# Fitting a minibinder to an arginine-rich helix-turn-helix surface

The site on this target, a helix-turn-helix transcriptional regulator from Actinomycetes, mixes exposed nonpolar side chains with asparagines and many arginines. The chemical problem is to cover the greasy parts while compensating the polar groups that lose their water in the process.

Target sequence: MARATAPRKHSARPAPPRKRRYRERSGLTAALDVVGERWTLLLVRELLRAPRRYGELLEALPGIGTNLLVNRVRDLEAAGVLRRVLAPSPQSAVVYELTDRGRTLGPAVDALEAWGDASIDR

Starting binder, 65 residues: EPEPTVDAEADARRLFPDDPNALDLFFYVYIDVPPDDVDDDSNEISAETFRRALREFREVRAALQ

Folding the sequences together gives this model.
Amino acid sequence: MARATAPRKHSARPAPPRKRRYRERSGLTAALDVVGERWTLLLVRELLRAPRRYGELLEALPGIGTNLLVNRVRDLEAAGVLRRVLAPSPQSAVVYELTDRGRTLGPAVDALEAWGDASIDR
Amino acid sequence: EPEPTVDAEADARRLFPDDPNALDLFFYVYIDVPPDDVDDDSNEISAETFRRALREFREVRAALQ
């Protein structure tokens, strides 16, 4: 039985039950439950630019720790926003990429970046 | 006594110093290893969790060969 062939939908690991963080229930709080943690939207932005290897993500997010990056990847994979791609031998290359659903975050990331740019002295 | 901890990235780099594809595969596998206690502000995990991840990594790499 192949263990590292083509990507499966969601890893074999079930997502833990989501902890309620907001009393309000809306599209915005649902989005924040997925992307509202520190580093998460920066990770999405990097993946909007290109599929990335783990080391490239770590370098693109200076100051993020290994455990935090792993946790953000786990959470986004469980939410269906990104997937891991493992190429078969001989290289066994691994990249992380956005799913089609994940790519739909692009306009939101762009709008937040534009809002932030207007708020800082560039 | 508390279990020893390790820096997963530093220790993996020490094991695979000239093999960046091995490092990438290690973290691919590590994402699926059941977490113990994870501190979002720390790069450290228990040595037991690291050894479990390393064992799984070796099995996956062997299966890909």

Every structure and outcome here comes from a model's prediction, and none from an experiment. At the start, the binder's second helix lies across the target from R53 to R84, and the loop after it reaches target residues G65 to L68. Each mutant is made from the best design so far, the incumbent, and all replacements are in the binder.

## 1. V29A

Following V29A, the complex shows improved predicted binding. Neither side chain at this second-helix position keeps a steady hold on the target, so the effect is probably indirect, perhaps through alanine's preference for helices. Elsewhere, binder I31 settles against target R74 and binder D41 pairs with target R38, while some packing against target R53 and L68 goes. A29 is kept.

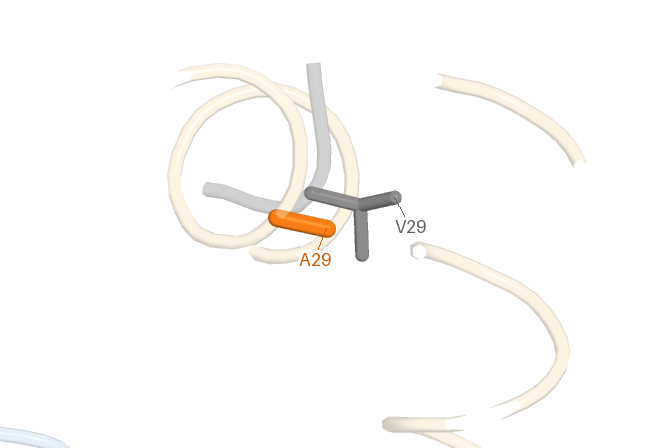
V29A, with the old side chain gray and the new one orange; target residues, blue in close-ups, are too distant to draw here. These views use one predicted model apiece and draw its polar contacts as dashes; a bond that most other predictions lack is treated as absent in the text.

## 2. I31R

Relative to the incumbent, I31R is predicted to strongly disfavor complex formation. Binder I31, on the second helix, nestles among target V73, R74, R84 and Y96. The mutant cannot be placed reliably, but a long cation seems a poor fit for a partly nonpolar pocket flanked by arginines. I31 stays.

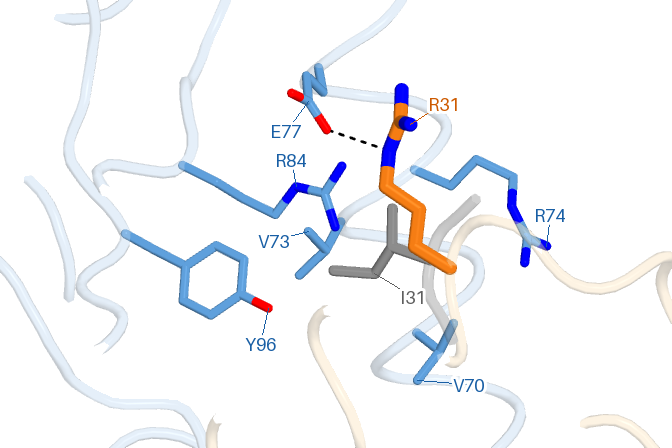
I31R, with target V70, V73, R74, E77, R84 and Y96.

## 3. I31Q

If I31Q is made, the binder is expected to bind worse. Glutamine retains much of isoleucine's packing, trades the nonpolar contact with target Y96 for a hydrogen bond, and also bonds to target E77. Those bonds presumably fail to repay the cost of burying an amide, and the incumbent stands.

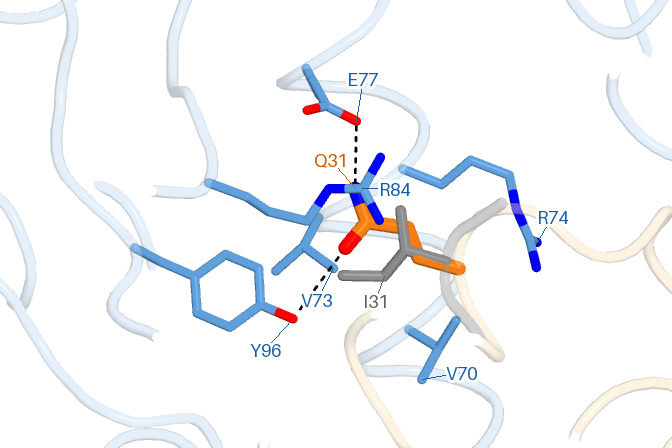
I31Q among target V70, V73, R74, E77, R84 and Y96.

## 4. I45N

With I45N, predicted binding suffers. This strand position goes from grazing target N67 to resting against it, but the salt bridge from binder D41 to target R38 disappears. Isoleucine may help support the neighboring loop, and it is retained.

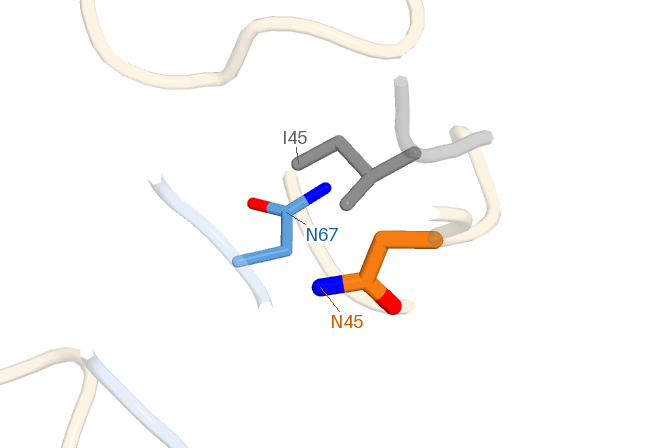
I45N beside target N67.

## 5. L25K, D32G and P35K

Following L25K, D32G and P35K, modelled binding is severely impaired. In the incumbent, helix residues L25 and D32 respectively touch target L86 and pair with target R84, while loop residue P35 leans on target R74. The mutant has no dependable placement. Making the binder more positive near arginines is a plausible cause, though no single replacement can be blamed. All are dropped.

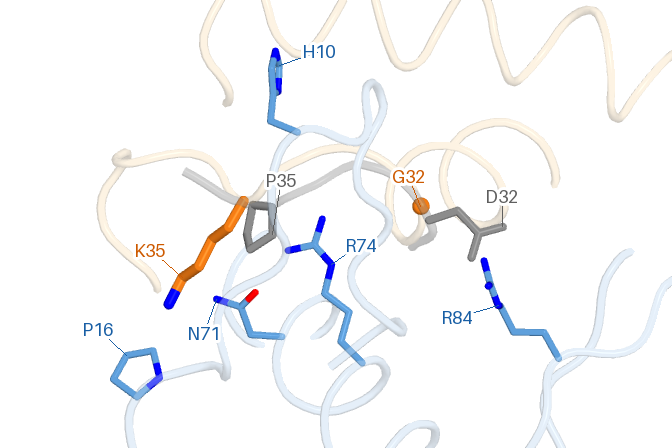
P35K and D32G, with target H10, P16, N71, R74 and R84.

## 6. P34L

Relative to the incumbent, P34L seems to favor complex formation in the model. Proline, just past the second helix, makes no lasting contact. Leucine reaches target N67 and V70, and its backbone hydrogen-bonds to target R74 as binder V33 gives up that role. Binder D36 also gains a salt bridge to that arginine. The added coverage probably outweighs packing lost at binder L25 and P35, and L34 is carried forward.

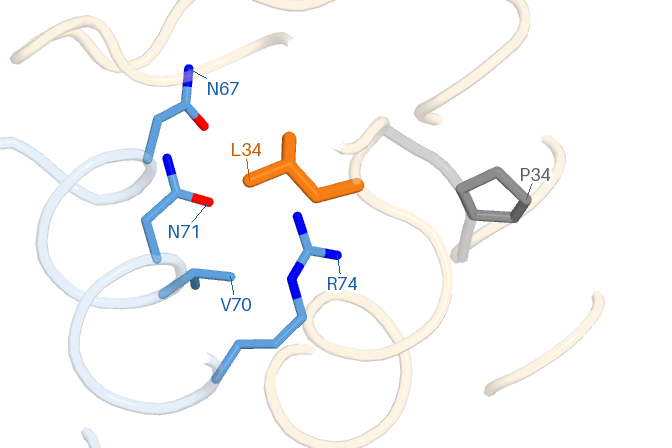
P34L, with the old binder laid onto the new pose, near target N67, V70, N71 and R74.

## 7. Y28L, I31W, D37Q and E44S

If Y28L, I31W, D37Q and E44S are made, the binder is predicted to bind far worse. Binder Y28 normally covers target R84, L86 and V94, binder E44 holds target N67 through its backbone, and loop residue D37 has no steady partner. Tryptophan may overfill the pocket around binder position 31, but without a trustworthy structure or separate tests, that is a guess. None is kept.

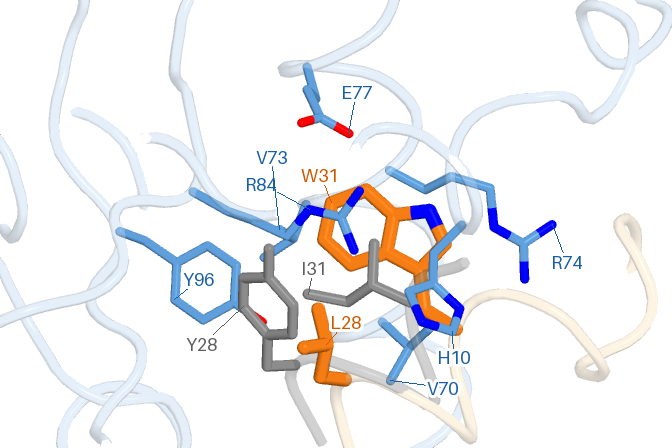
I31W and Y28L, with target residues including V70, V73, R74, R84 and Y96.

## 8. Y30F, I31Y and L34Y

As for Y30F, I31Y and L34Y, computed binding suffers badly. The original side chains cluster around target V70, with binder Y30 also hydrogen-bonding to target N67. The mutant's position is uncertain; new rings might crowd the cluster, although the replacements cannot be separated. The incumbent remains.

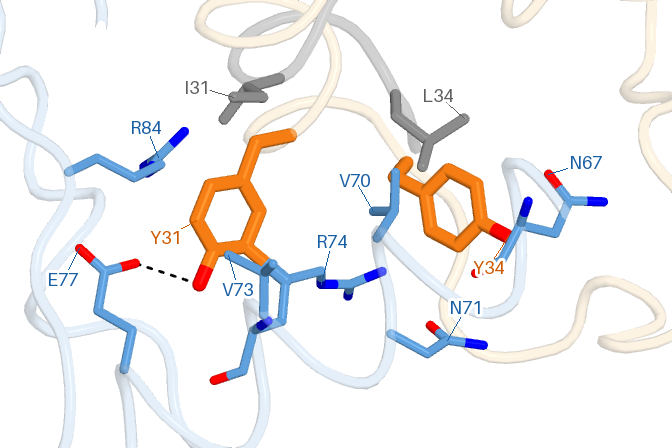
I31Y and L34Y, with target residues including N67, V70, V73 and R74.

## 9. P20E, Y30L and D36Q

Following P20E, Y30L and D36Q, the modelled complex shows improved binding. Binder position 20, early in the second helix, only brushes target R53 either way. Binder L30 still meets target V70 but lacks tyrosine's hydrogen bond to target N67, which gains one from binder S42. Binder Q36 loses the salt bridge to target R74. These contacts do not readily explain the gain, and all three replacements advance together.

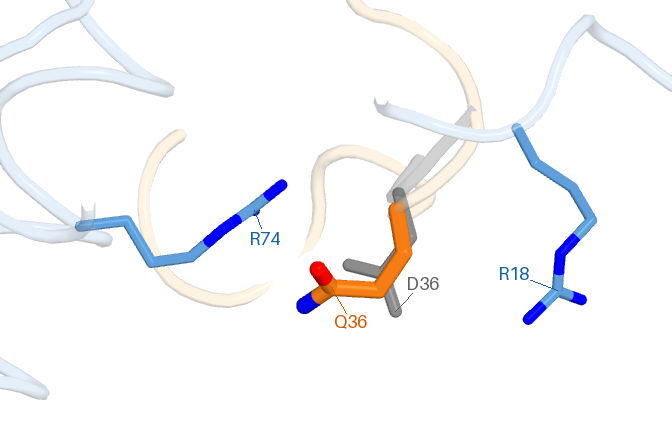
D36Q, with target R18 and R74.

## 10. D40E

Relative to the incumbent, D40E seems to leave predicted complex formation about the same. In the binder loop, aspartate hydrogen-bonds to target N67. The longer glutamate instead lies against target L68, bonds to target N71 and pairs with target R72. Binder V38 and D41 lose contacts, which may cancel the benefit, so D40 stays.

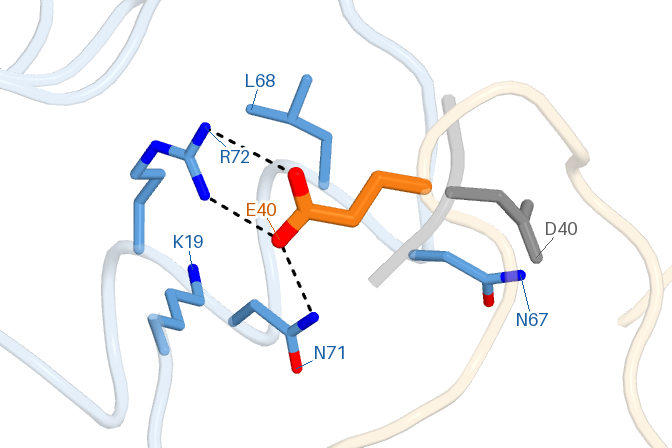
D40E, with the old binder laid onto the new pose, near target K19, N67, L68, N71 and R72.

## 11. E9L, E20P and D40E

If E9L, E20P and D40E are made, the binder is expected to bind about equally well. Binder L9, on the first helix, firms up a marginal contact with target L58, while position 20 remains peripheral. Binder E40 again reaches target L68, N71 and R72 as other loop bonds rearrange. The incumbent is unchanged.

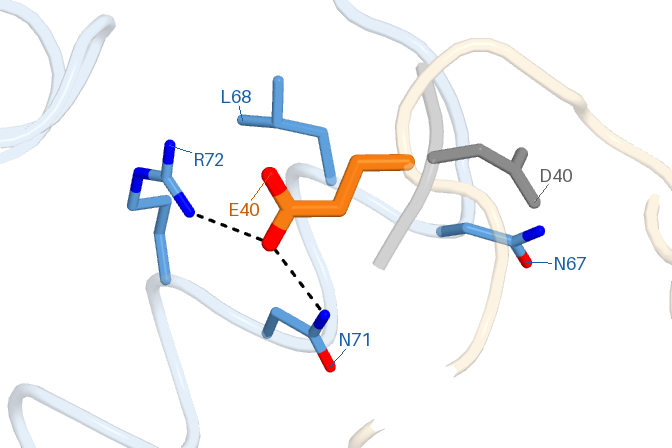
D40E, with target N67, L68, N71 and R72.

## 12. F27V

In the case of F27V, predicted binding suffers. From the second helix, phenylalanine spans target Y54 and T66, whereas valine reaches only Y54. Binder D24 also stops lying against target R53. The ring's reach appears useful, and F27 is retained.

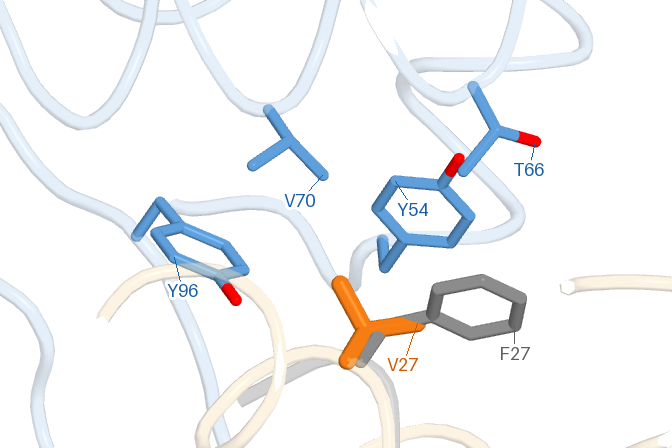
F27V, with target Y54, T66, V70 and Y96.

## 13. D40G

Following D40G, the complex shows greatly impaired computed binding. Glycine loses the hydrogen bond to target N67, and binder D41 and S42 shed contacts with target G65, N67 and L68. Since glutamate is tolerated here, the likely trouble is a missing polar side chain, a floppier loop, or both. The mutant is discarded.

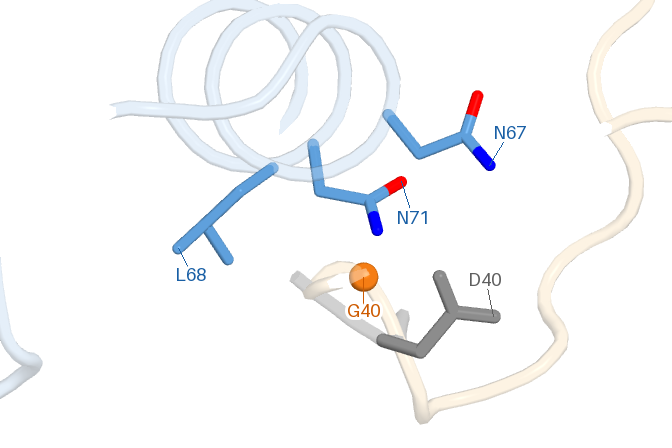
D40G near target N67, L68 and N71.

## 14. I31V, Q36D, D40E and E44I

Relative to the incumbent, I31V, Q36D, D40E and E44I together are predicted to favor complex formation. Binder V31 still sits among target V70, V73, R74 and R84, though without the Y96 contact or the backbone bond to R74. Binder D36 pairs with target R13 and R74, binder E40 with target R38 and R72, and binder D41 with target R38. Binder I44 preserves the backbone bond to target N67.

Broader charge pairing is a reasonable explanation, but D40E alone is roughly neutral and the others are not isolated. All four are kept.

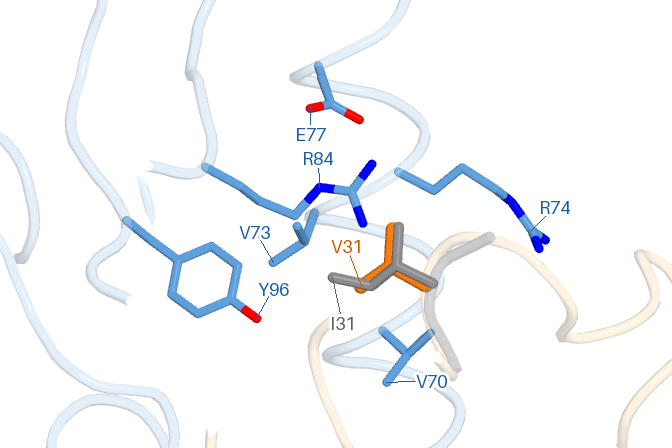
I31V, with target V70, V73, R74, E77, R84 and Y96.

## 15. D24S

If D24S is made, the model expects weaker binding. This second-helix aspartate forms a salt bridge with target R53. Serine turns to target V94, touching it and bonding to its backbone, which apparently does not make up for the lost charge pair. D24 stays.

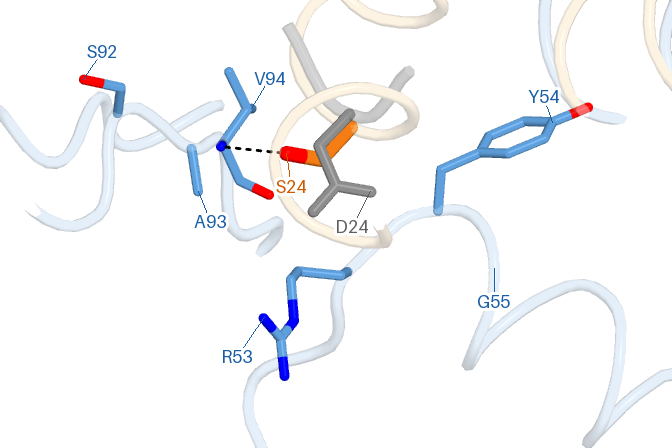
D24S, with target R53, Y54, G55, S92, A93 and V94.

## 16. L25F, Y28D and E40Y

With L25F, Y28D and E40Y, modelled binding suffers. Binder F25 gains contact with target S92 to V94. Binder D28 pairs with target R84 and bonds to target Y96, but gives up tyrosine's cover of target L86. Binder Y40 lies along target N67, L68 and N71 without the salt bridges to target R38 and R72. The losses seem to dominate, and the set is rejected.

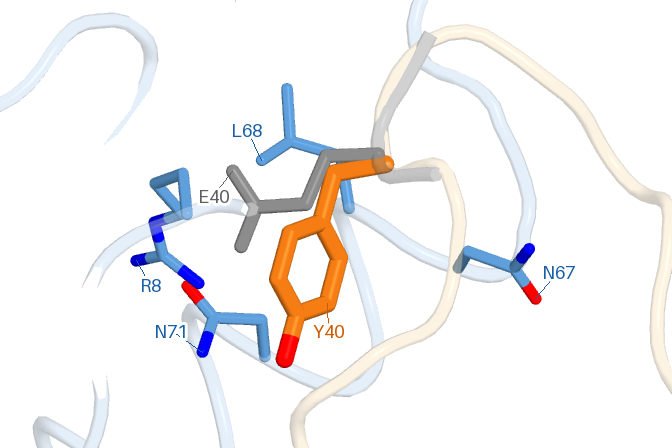
E40Y, with the old binder laid onto the new pose, near target R8, N67, L68 and N71.

## 17. R13F, L34W, P35D and S42Q

Following R13F, L34W, P35D and S42Q, predicted binding is sharply impaired. Binder position 13, on the first helix, loses a faint contact with target L58. In the binder loop, W34 extends leucine's coverage to target N71 and R74, position 35 stays marginal, and Q42 keeps the backbone bond to target N67. Binder D36 loses its bridge to target R74, and binder Y28 leaves target L86. The contacts only partly explain so large a drop, and the incumbent stands.

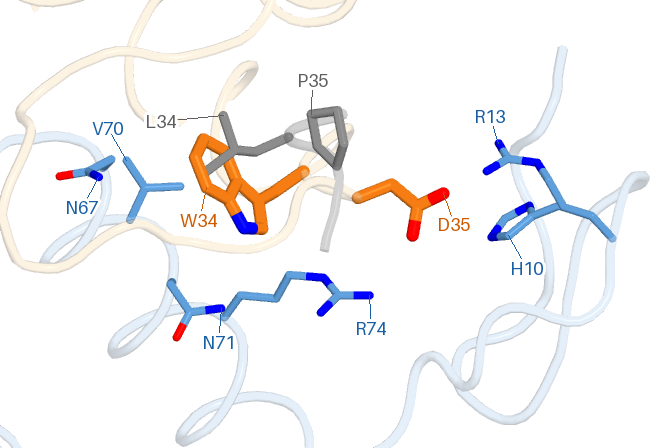
L34W and P35D, with target H10, R13, N67, V70, N71 and R74.

## What the predictions favor

The best design is mutant 14, which carries P20E, V29A, Y30L, I31V, P34L, D40E and E44I. It has a confidently modelled interface and is predicted to bind far better than the start.

Final sequence: EPEPTVDAEADARRLFPDDENALDLFFYALVDVLPDDVDEDSNIISAETFRRALREFREVRAALQ

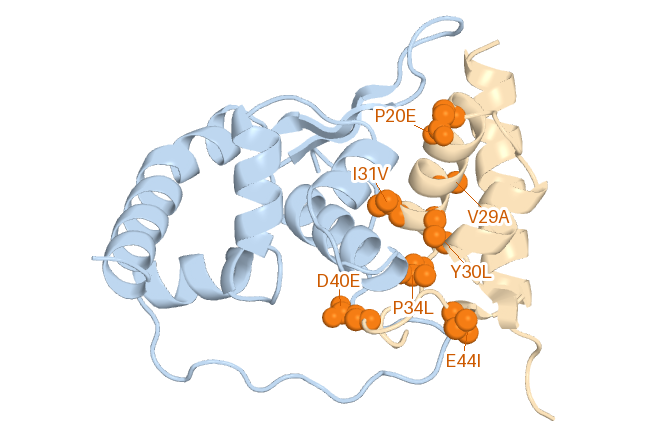
The final complex, with the target pale blue, the binder pale orange and side chains that differ from the start as orange spheres.

The predictions favor an aliphatic center: isoleucine or valine at binder position 31, against target V70, V73, R74 and R84, with leucine at 34 and an accepted leucine at 30. Alanine is preferred to valine at 29. Alongside, binder F27 spans target Y54 and T66, and binder Y28 covers target R84, L86 and V94, although Y28 is only ever replaced in combination.

Around that center, they favor acids facing arginines: binder D24 with target R53, D32 with target R84, D36 with target R13 and R74, and E40 with target R38 and R72. Binder positions 39, 42 and 44 hold target N67 through backbone bonds, so the shape of that stretch probably matters.

They disfavor arginine or glutamine at binder position 31, valine at 27, serine at 24, glycine at 40 and asparagine at 45. On the weaker evidence of combined replacements, they also argue against bulky aromatics at 31 or 34 and against added positive charge facing this arginine-rich surface.